How can a binder grip a surface where oily side chains sit among acidic ones and exposed backbone groups? Covering the oily groups releases water, but any polar group buried with them needs a new partner. This is the problem posed by the GRASP-type PDZ domain of GRASP65 homolog protein 1 from Saccharomyces cerevisiae.

Target sequence: SGLRIVWVDEMQFQLQSFFDYIVGFNDDPVPVVSNQHGFSYPDYRRITSIFNEHCGRTLKVNIWSAKGGTFRDEYISIISKESDDLDDVSLNHDERRPSSGEAHQFQALGFKVQWTPL

Starting minibinder, 93 residues: SRLRRRLRFLKSKMQIIAELAQELGLFDEYMRKASKVLEKYLGSKPEIKFENGRISFEMSPEQLEKFEENARELMRELFELIRELAEIIRERQ

The predicted pose of the binder on its target:
């Protein structure tokens, strides 16, 4: 399983929607939790923590691409929320909380993800 | 606003370049390359600072006008610098 990129900002050249999957951060697998039925899904609290620990710095993101089945690393910058203009990874500012299967928004980072079995 | 979001992306790309280049001992070289890319698309060099590990810069109104015209190509060229730095990291592992 991985966080499938399902949307990229026009200025985001590092990622390709629908082909790229985030499979880890700093060489650690995407954190997961299990629900009461044994299904695993992303631990978004831990993911937000990882991003906050790298606020103002660069985070290594481990990518698997469905084009060719290859791995690569991308480097993204986590911008501080101190500016009034910044969205951050803690924002769920669309009008409703994502439901199961809907994309989580990392709009300040220029992409959206959806947890996807591989 | 759209301009503010694009400026955040620009700051983001410059931050990545600065941090990766510093880690690799290539800071002066890559900041010079990035500054040339900025000059190409902004018409003049903006003042760039890297203090306490953070990129900051200010643009004149004329530079902001050029940025709005050229943002996509500017970002593409900065991405190419990021790709170069990432390849160097991979090669040194």
């Amino acid at each position: 399983s991985g966080l499938r990129i399902v949307w990229v900002d026009e200025m985001q050249f590092q990622l390709q929607s629908f082909f790229d999957y985030i499979v880890g951060f700093n060489d650690d697998p995407v954190p997961v939790v299990s629900n009461q039925h044994g299904f695993s899904y992303p631990d978004y609290r831990r993911i937000t923590s990882i991003f906050n620990e790298h606020c103002g710095r660069t985070l290594k993101v481990n990518i698997w691409s469905a084009k060719g089945g290859t791995f690569r690393d991308e480097y993204i910058s986590i911008i501080s929320k101190e500016s009034d203009d910044l969205d951050d990874v803690s924002l769920n500012h669309d009008e409703r909380r994502p439901s199961s299967g809907e994309a989580h928004q990392f709009q300040a980072l220029g992409f959206k993800v959806q947890w996807t079995p591989l | 606003s759209r301009l503010r979001r694009r400026l955040r992306f620009l700051k983001s790309k410059m931050q990545i370049i600065a941090e990766l280049a510093q880690e690799l001992g290539l800071f002066d070289e890559y900041m010079r390359k990035a500054s040339k890319v900025l000059e190409k698309y902004l018409g003049s060099k903006p003042e760039i600072k890297f203090e306490n590990g953070r990129i900051s810069f200010e643009m004149s109104p004329e530079q902001l006008e050029k940025f709005e015209e050229n943002a996509r190509e500017l970002m593409r060229e900065l991405f190419e610098l990021i790709r170069e730095l990432a390849e160097i990291i991979r090669e040194r592992q």

Every structure and every effect on binding here is predicted by computation, not measured. Each candidate carries one or more swaps in the parent, the best binder so far.

What follows from Arg54→Ser/Arg72→Tyr? Binder Arg54 hydrogen-bonds to the backbone of target Gly56, while binder Arg72, on helix 3, bonds to the target's Glu10 backbone and rests against its Met11 and Phe13.

Result: Predicted affinity is slightly lower, and the parent stays. Tyrosine keeps the nonpolar contacts, but both backbone bonds disappear, which may explain the cost.

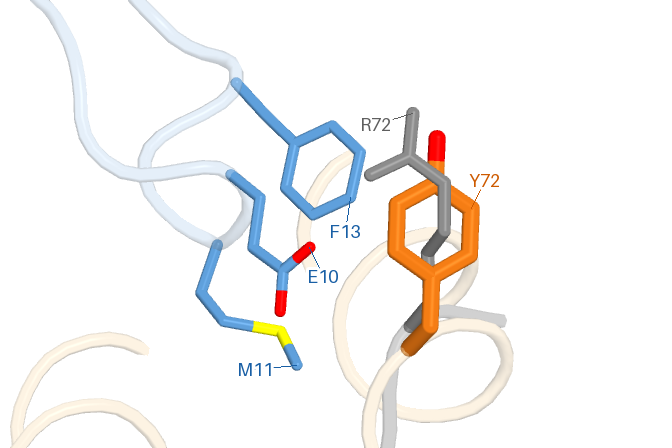
Arg72→Tyr beside target Glu10, Met11 and Phe13, with the old side chain gray, the new one orange and target residues blue. Only one of the repeated predictions is pictured each time, with dashes for its possible hydrogen bonds; the text follows the consensus of the predictions, so the two can differ.

How does Lys13→Tyr fare on helix 1, where the lysine hydrogen-bonds to target Gln14?

Result: The swap is expected to enhance affinity, and this candidate becomes the parent. Tyrosine lies against target Gln14 and bonds to the backbone of target Met11 and Phe13. Its rigid ring probably covers the loop while holding the hydroxyl in place.

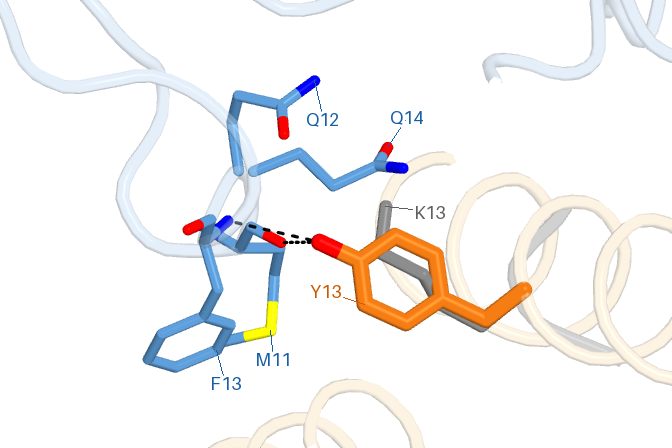
Lys13→Tyr with target Met11, Gln12, Phe13 and Gln14.

What about Arg5→Thr/Lys11→Trp/Arg54→Tyr? Binder Arg5 pairs with target Asp9 and bonds to the target's Gln107 backbone, binder Lys11 touches target Ile79, and binder Arg54 grazes target Gly56.

Result: Predicted affinity is about the same, so the parent stays. Both new rings reach target Gly56, but threonine gives up the salt bridge, so gains and losses may cancel.

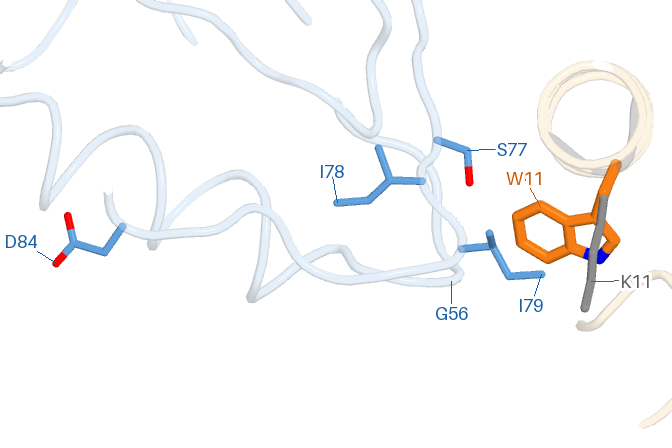
Lys11→Trp near target Gly56, Ser77 and Ile79.

What does Lys11→Arg/Lys36→Glu do? The first lysine touches target Ile79, and the second, on helix 2, has no lasting target contact.

Result: A slight predicted gain carries both swaps forward. Neither new side chain holds a steady contact, so the interface offers no clear explanation.

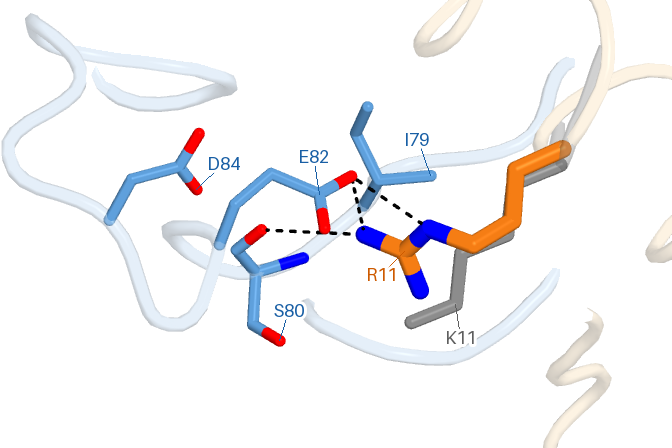
Lys11→Arg near target Ile79, Ser80 and Glu82.

How does Arg6→Ile/Arg8→Trp/Arg11→Ser compare? On helix 1, Arg6 pairs with target Glu10 and leans on target Met11, Arg8 touches target Ile79, and Arg11 has no steady partner.

Result: The calculation shows no real preference, and the parent is kept. Tryptophan covers target Ile79 and Leu109 and adds a backbone bond, perhaps offsetting the salt bridge that isoleucine cannot make.

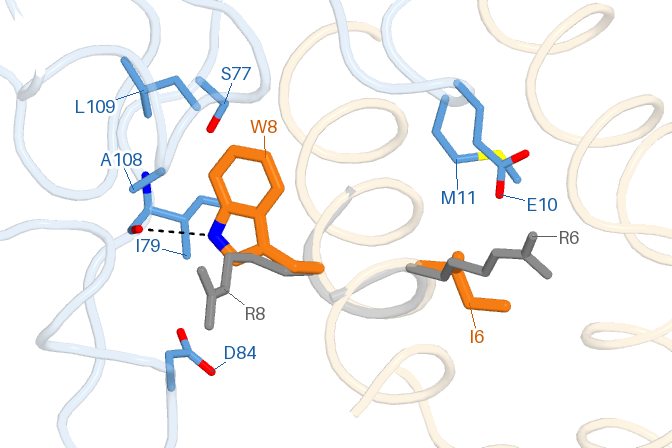
Arg8→Trp/Arg6→Ile with target Glu10, Met11, Ile79 and Leu109.

What happens with Tyr13→Asn/Ile16→Val? The tyrosine bonds to the target's loop backbone, and the isoleucine, also on helix 1, sits on the target strand from Tyr75 to Ser77.

Result: This candidate is predicted to diminish binding and is dropped. Asparagine loses the backbone bonds, valine leaves target Tyr75 and Ile76, and the binder shifts. Both side chains may be too short, though their effects cannot be separated.

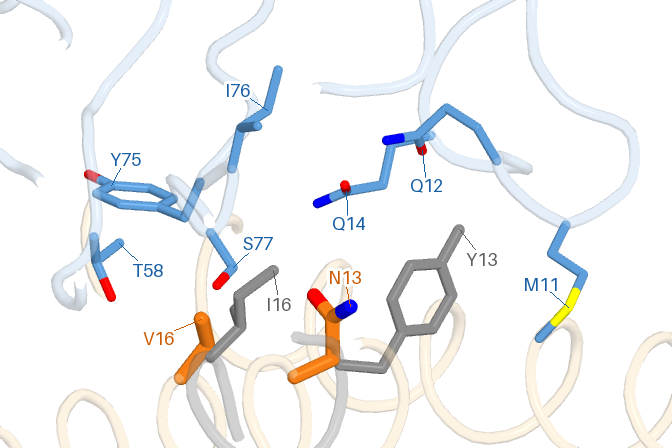
Ile16→Val/Tyr13→Asn with target Met11, Gln14, Tyr75 and Ser77.

What comes of Arg5→Asn/Ser12→His? Binder Arg5 engages target Asp9 and Gln107, while binder Ser12 only brushes target Ser77 and Ile79.

Result: Predicted affinity hardly moves, leaving the parent in place. Histidine hydrogen-bonds to target Ser77, possibly making up for asparagine's trade of a salt bridge for a hydrogen bond.

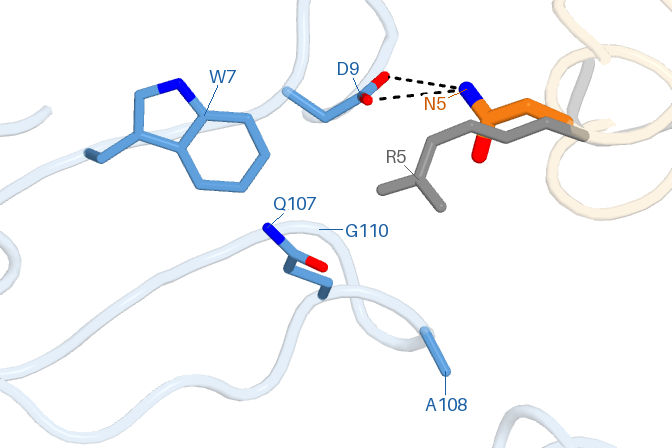
Arg5→Asn beside target Trp7, Asp9 and Gln107.

How does Ser12→Gly/Arg72→Phe/Phe79→Val fare? The serine skims target Ser77. On helix 3, the arginine meets target Glu10 and Met11, and the phenylalanine meets target Phe13 and Gln14.

Result: Predicted affinity is higher, and all three swaps enter the parent. Binder Phe72 spans target Glu10, Met11 and Phe13, valine keeps its predecessor's partners, and binder Arg83 now bonds to the target's Gln14 backbone. Helix 3 may fit the loop more snugly, but no single swap can take the credit.

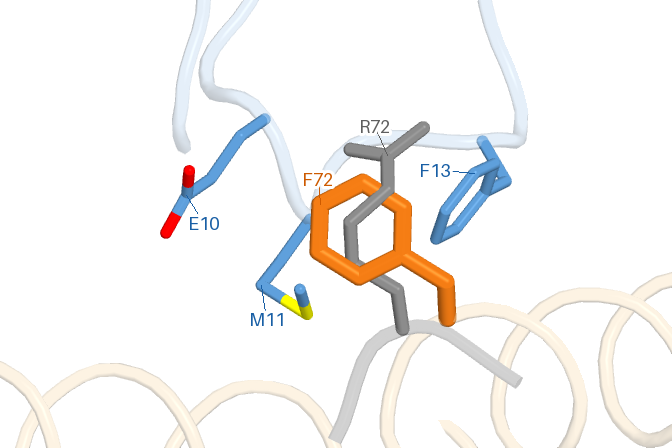
Arg72→Phe with target Glu10, Met11 and Phe13.

What is the effect of Val37→Ala, at a helix 2 position with no steady target contact?

Result: Predicted binding is essentially unchanged, and the parent stands. Alanine also lies away from the target, which probably explains the tolerance.

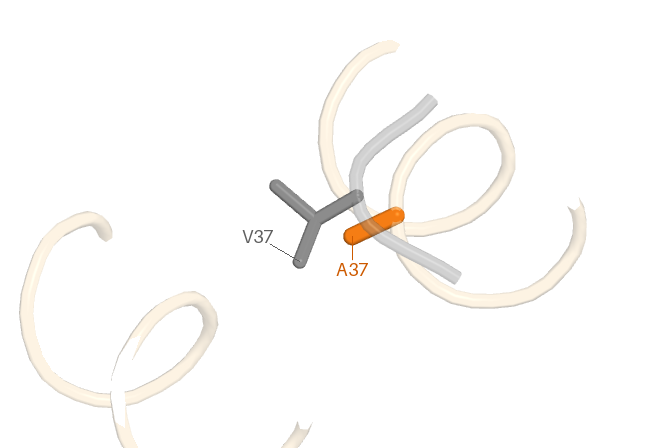
Val37→Ala, with no target residue close enough to draw.

What about Arg2→Tyr/Arg8→Pro/Arg11→His? Binder Arg2 and Arg8 touch the target only lightly, while binder Arg11 now pairs with target Glu82.

Result: The calculation disfavors this candidate, which is set aside. Histidine loses the salt bridge, and proline, lacking a backbone NH, may disturb helix 1.

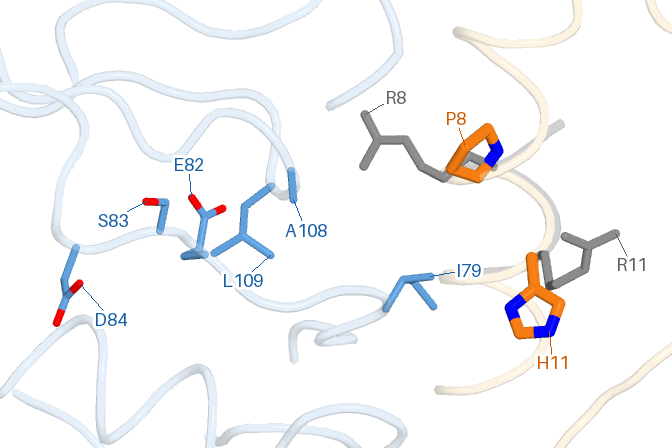
Arg8→Pro/Arg11→His near target Ile79, Glu82 and Ala108.

Where does Arg6→Tyr/Phe72→Pro lead? Both old residues touch target Glu10 and Met11, and the phenylalanine also reaches target Phe13.

Result: There is no clear predicted gain or loss, and the parent remains. Tyrosine hydrogen-bonds to target Glu10 and covers target Met11, while proline touches only that methionine. Either the ring at binder position 72 is dispensable or the tyrosine compensates.

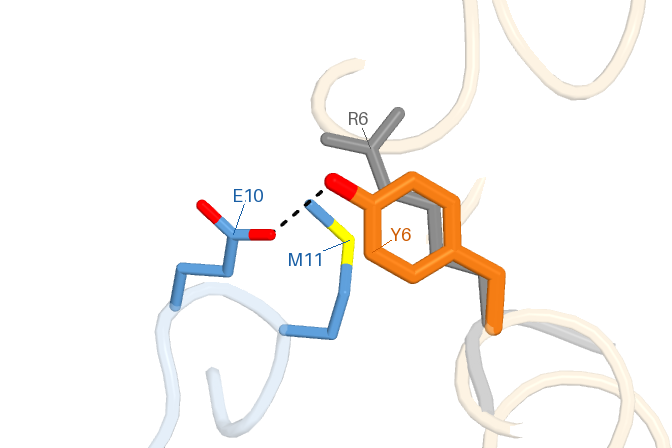
Arg6→Tyr beside target Glu10 and Met11.

What does Phe9→Leu/Met75→Val/Val79→Thr do? Binder Phe9, on helix 1, nestles among target Asp9, Met11, Gln12, Leu109 and Gly110. On helix 3, the methionine touches target Met11 and Phe13, and the valine touches target Phe13 and Gln14.

Result: A large predicted loss rules this candidate out. Leucine reaches only target Asp9 and Met11, threonine loses target Gln14, and binder Arg83 loses its polar links. Thinner packing around the loop is a likely cause, though the blame may be shared.

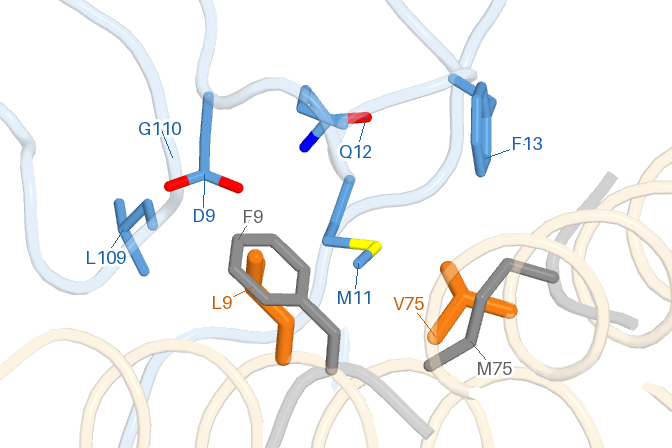
Phe9→Leu/Met75→Val with target Met11, Phe13, Leu109 and Gly110.

How does Phe9→Tyr/Tyr13→Leu/Phe72→Ile compare? All three old residues contact the target loop around Met11, the tyrosine through backbone hydrogen bonds.

Result: These swaps are expected to reduce affinity and are not kept. The new tyrosine bonds to the target's Gly110 backbone but packs less widely, and isoleucine touches only target Phe13. Leucine has no hydroxyl to bond with the loop, plausibly part of the cost.

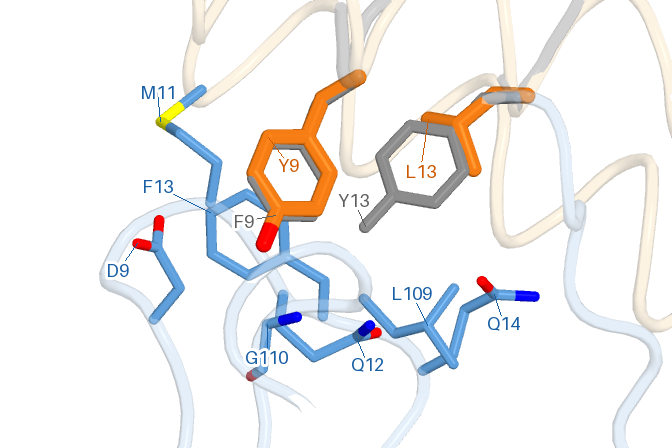
Phe9→Tyr/Tyr13→Leu with target Met11, Phe13, Gln14 and Gly110.

What follows from Arg6→Trp/Arg8→Phe/Ala86→Gln? Binder Arg6 pairs with target Glu10, binder Arg8 grazes target Ile79 and Ala108, and the helix 3 alanine rests on target Tyr75.

Result: Predicted affinity stays level, so the parent is retained. Tryptophan bonds to target Glu10, phenylalanine covers target Ile79, Ala108 and Leu109, and glutamine bonds to target Asp73 and Glu74. These contacts may merely repay the lost salt bridge and the cost of stripping water from polar groups.

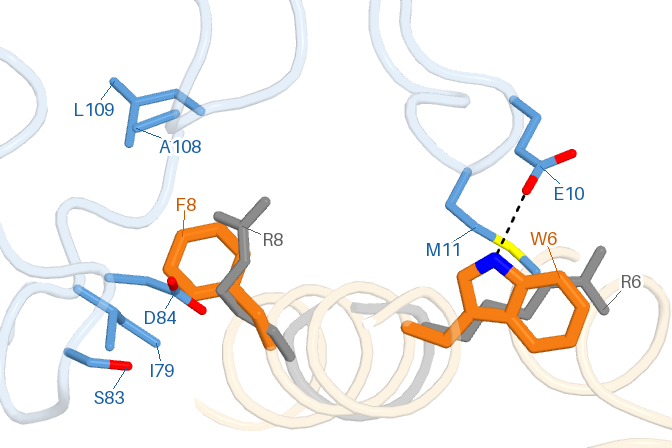
Arg8→Phe/Arg6→Trp near target Glu10, Met11, Ile79 and Leu109.

What happens with Ile82→Phe on helix 3, where isoleucine lightly touches target Gln14 and Tyr75?

Result: The swap is slightly disfavored by the calculation and is dropped. The ring settles on target Gln14, but binder Val79 loses that contact and binder Ile89 leaves target Tyr75, suggesting that the bulk displaces its neighbors.

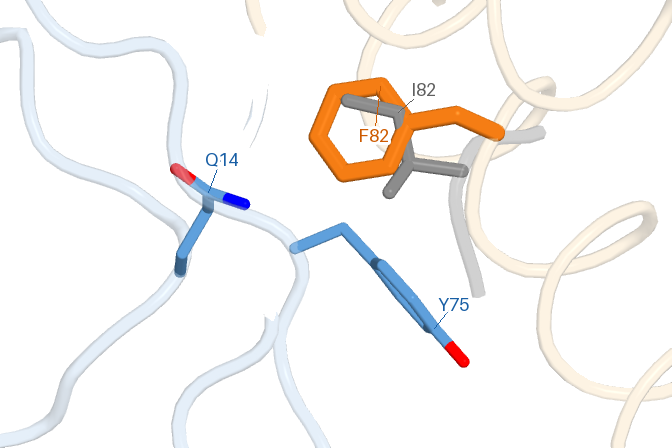
Ile82→Phe beside target Gln14 and Tyr75.

How does Ile16→Leu fare, given that the isoleucine lies against target Thr58, Tyr75, Ile76 and Ser77?

Result: Predicted affinity is lower, and isoleucine stays. Leucine touches the same residues, but binder Glu19 loses packing against target Arg57 and Thr58, and binder Phe72 leaves target Phe13. The different branching probably alters how the binder sits.

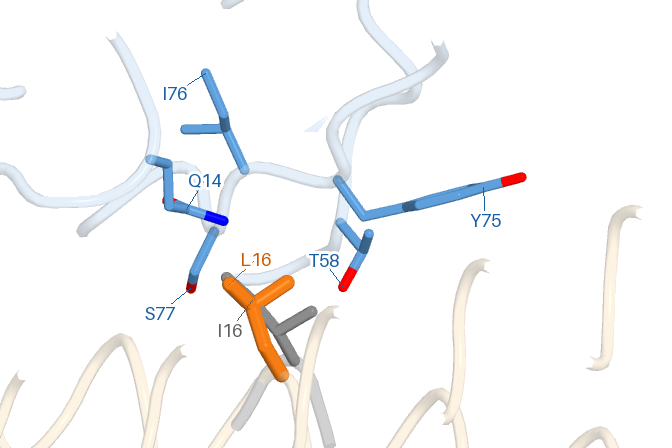
Ile16→Leu with target Thr58, Tyr75, Ile76 and Ser77.

What comes of Arg8→Thr/Phe9→Gln/Ile16→Arg? The old arginine makes only glancing contacts, the phenylalanine lies between target Met11 and Leu109, and the isoleucine covers the target strands at Thr58 and Ile76.

Result: Predicted affinity is far lower, and the parent is kept. The calculation finds no reliable placement for the binder, so new contacts cannot be assigned. Putting polar or charged groups at two packed, nonpolar positions is the likely cause.

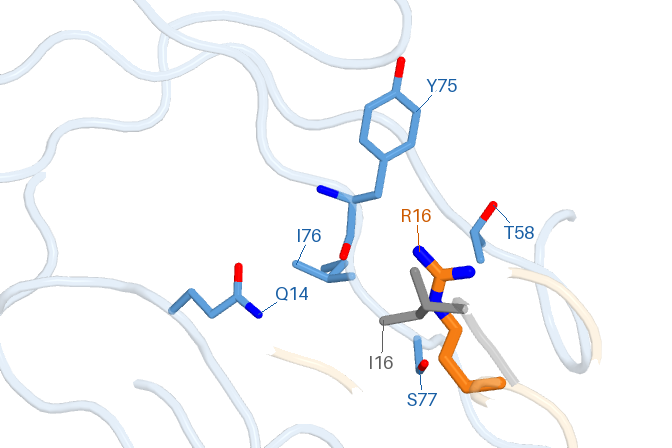
Ile16→Arg with target Thr58, Tyr75, Ile76 and Ser77.

The best design overall carries Lys11→Arg/Ser12→Gly/Lys13→Tyr/Lys36→Glu/Arg72→Phe/Phe79→Val. Its predicted affinity is far higher than that of the starting binder, and its interface is modelled with confidence.

Final sequence: SRLRRRLRFLRGYMQIIAELAQELGLFDEYMRKASEVLEKYLGSKPEIKFENGRISFEMSPEQLEKFEENAFELMRELVELIRELAEIIRERQ

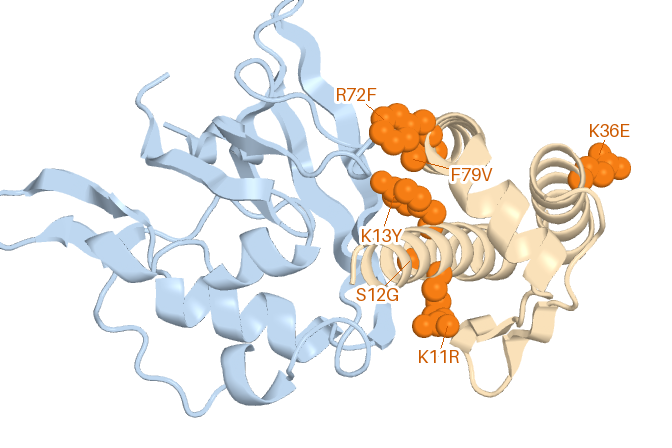
The final complex, with the target pale blue, the binder pale orange and side chains that differ from the start as orange spheres.

The predictions favor a binder that encloses the target loop from Asp9 to Gln14 while resting on the nearby strands. On binder helix 1, this means tyrosine at 13 to bond with the loop backbone and isoleucine at 16 to fit the strands, each supported by a single swap. Phenylalanine at 9 also appears important, although it is only ever replaced alongside other residues. On helix 3, the favored set is Phe72, Met75 and Val79, a nonpolar cover for target Met11 and Phe13, with some latitude at binder position 72.

Around this core in the model, binder Glu19 bonds to target Thr58, and binder Leu20, Ala86 and Ile89 surround target Tyr75. Binder arginines at 5, 6 and 11 pair with target acids, though candidates that exchange the first two for other contacts come out about even. The predictions disfavor candidates that shrink the core residues at binder positions 9, 13 and 16 or put polar groups at 9 and 16, and they advise against leucine at 16, extra bulk at 82 and possibly proline within helix 1. Adding large rings at the rim creates contacts but brings no predicted gain in the combinations tried.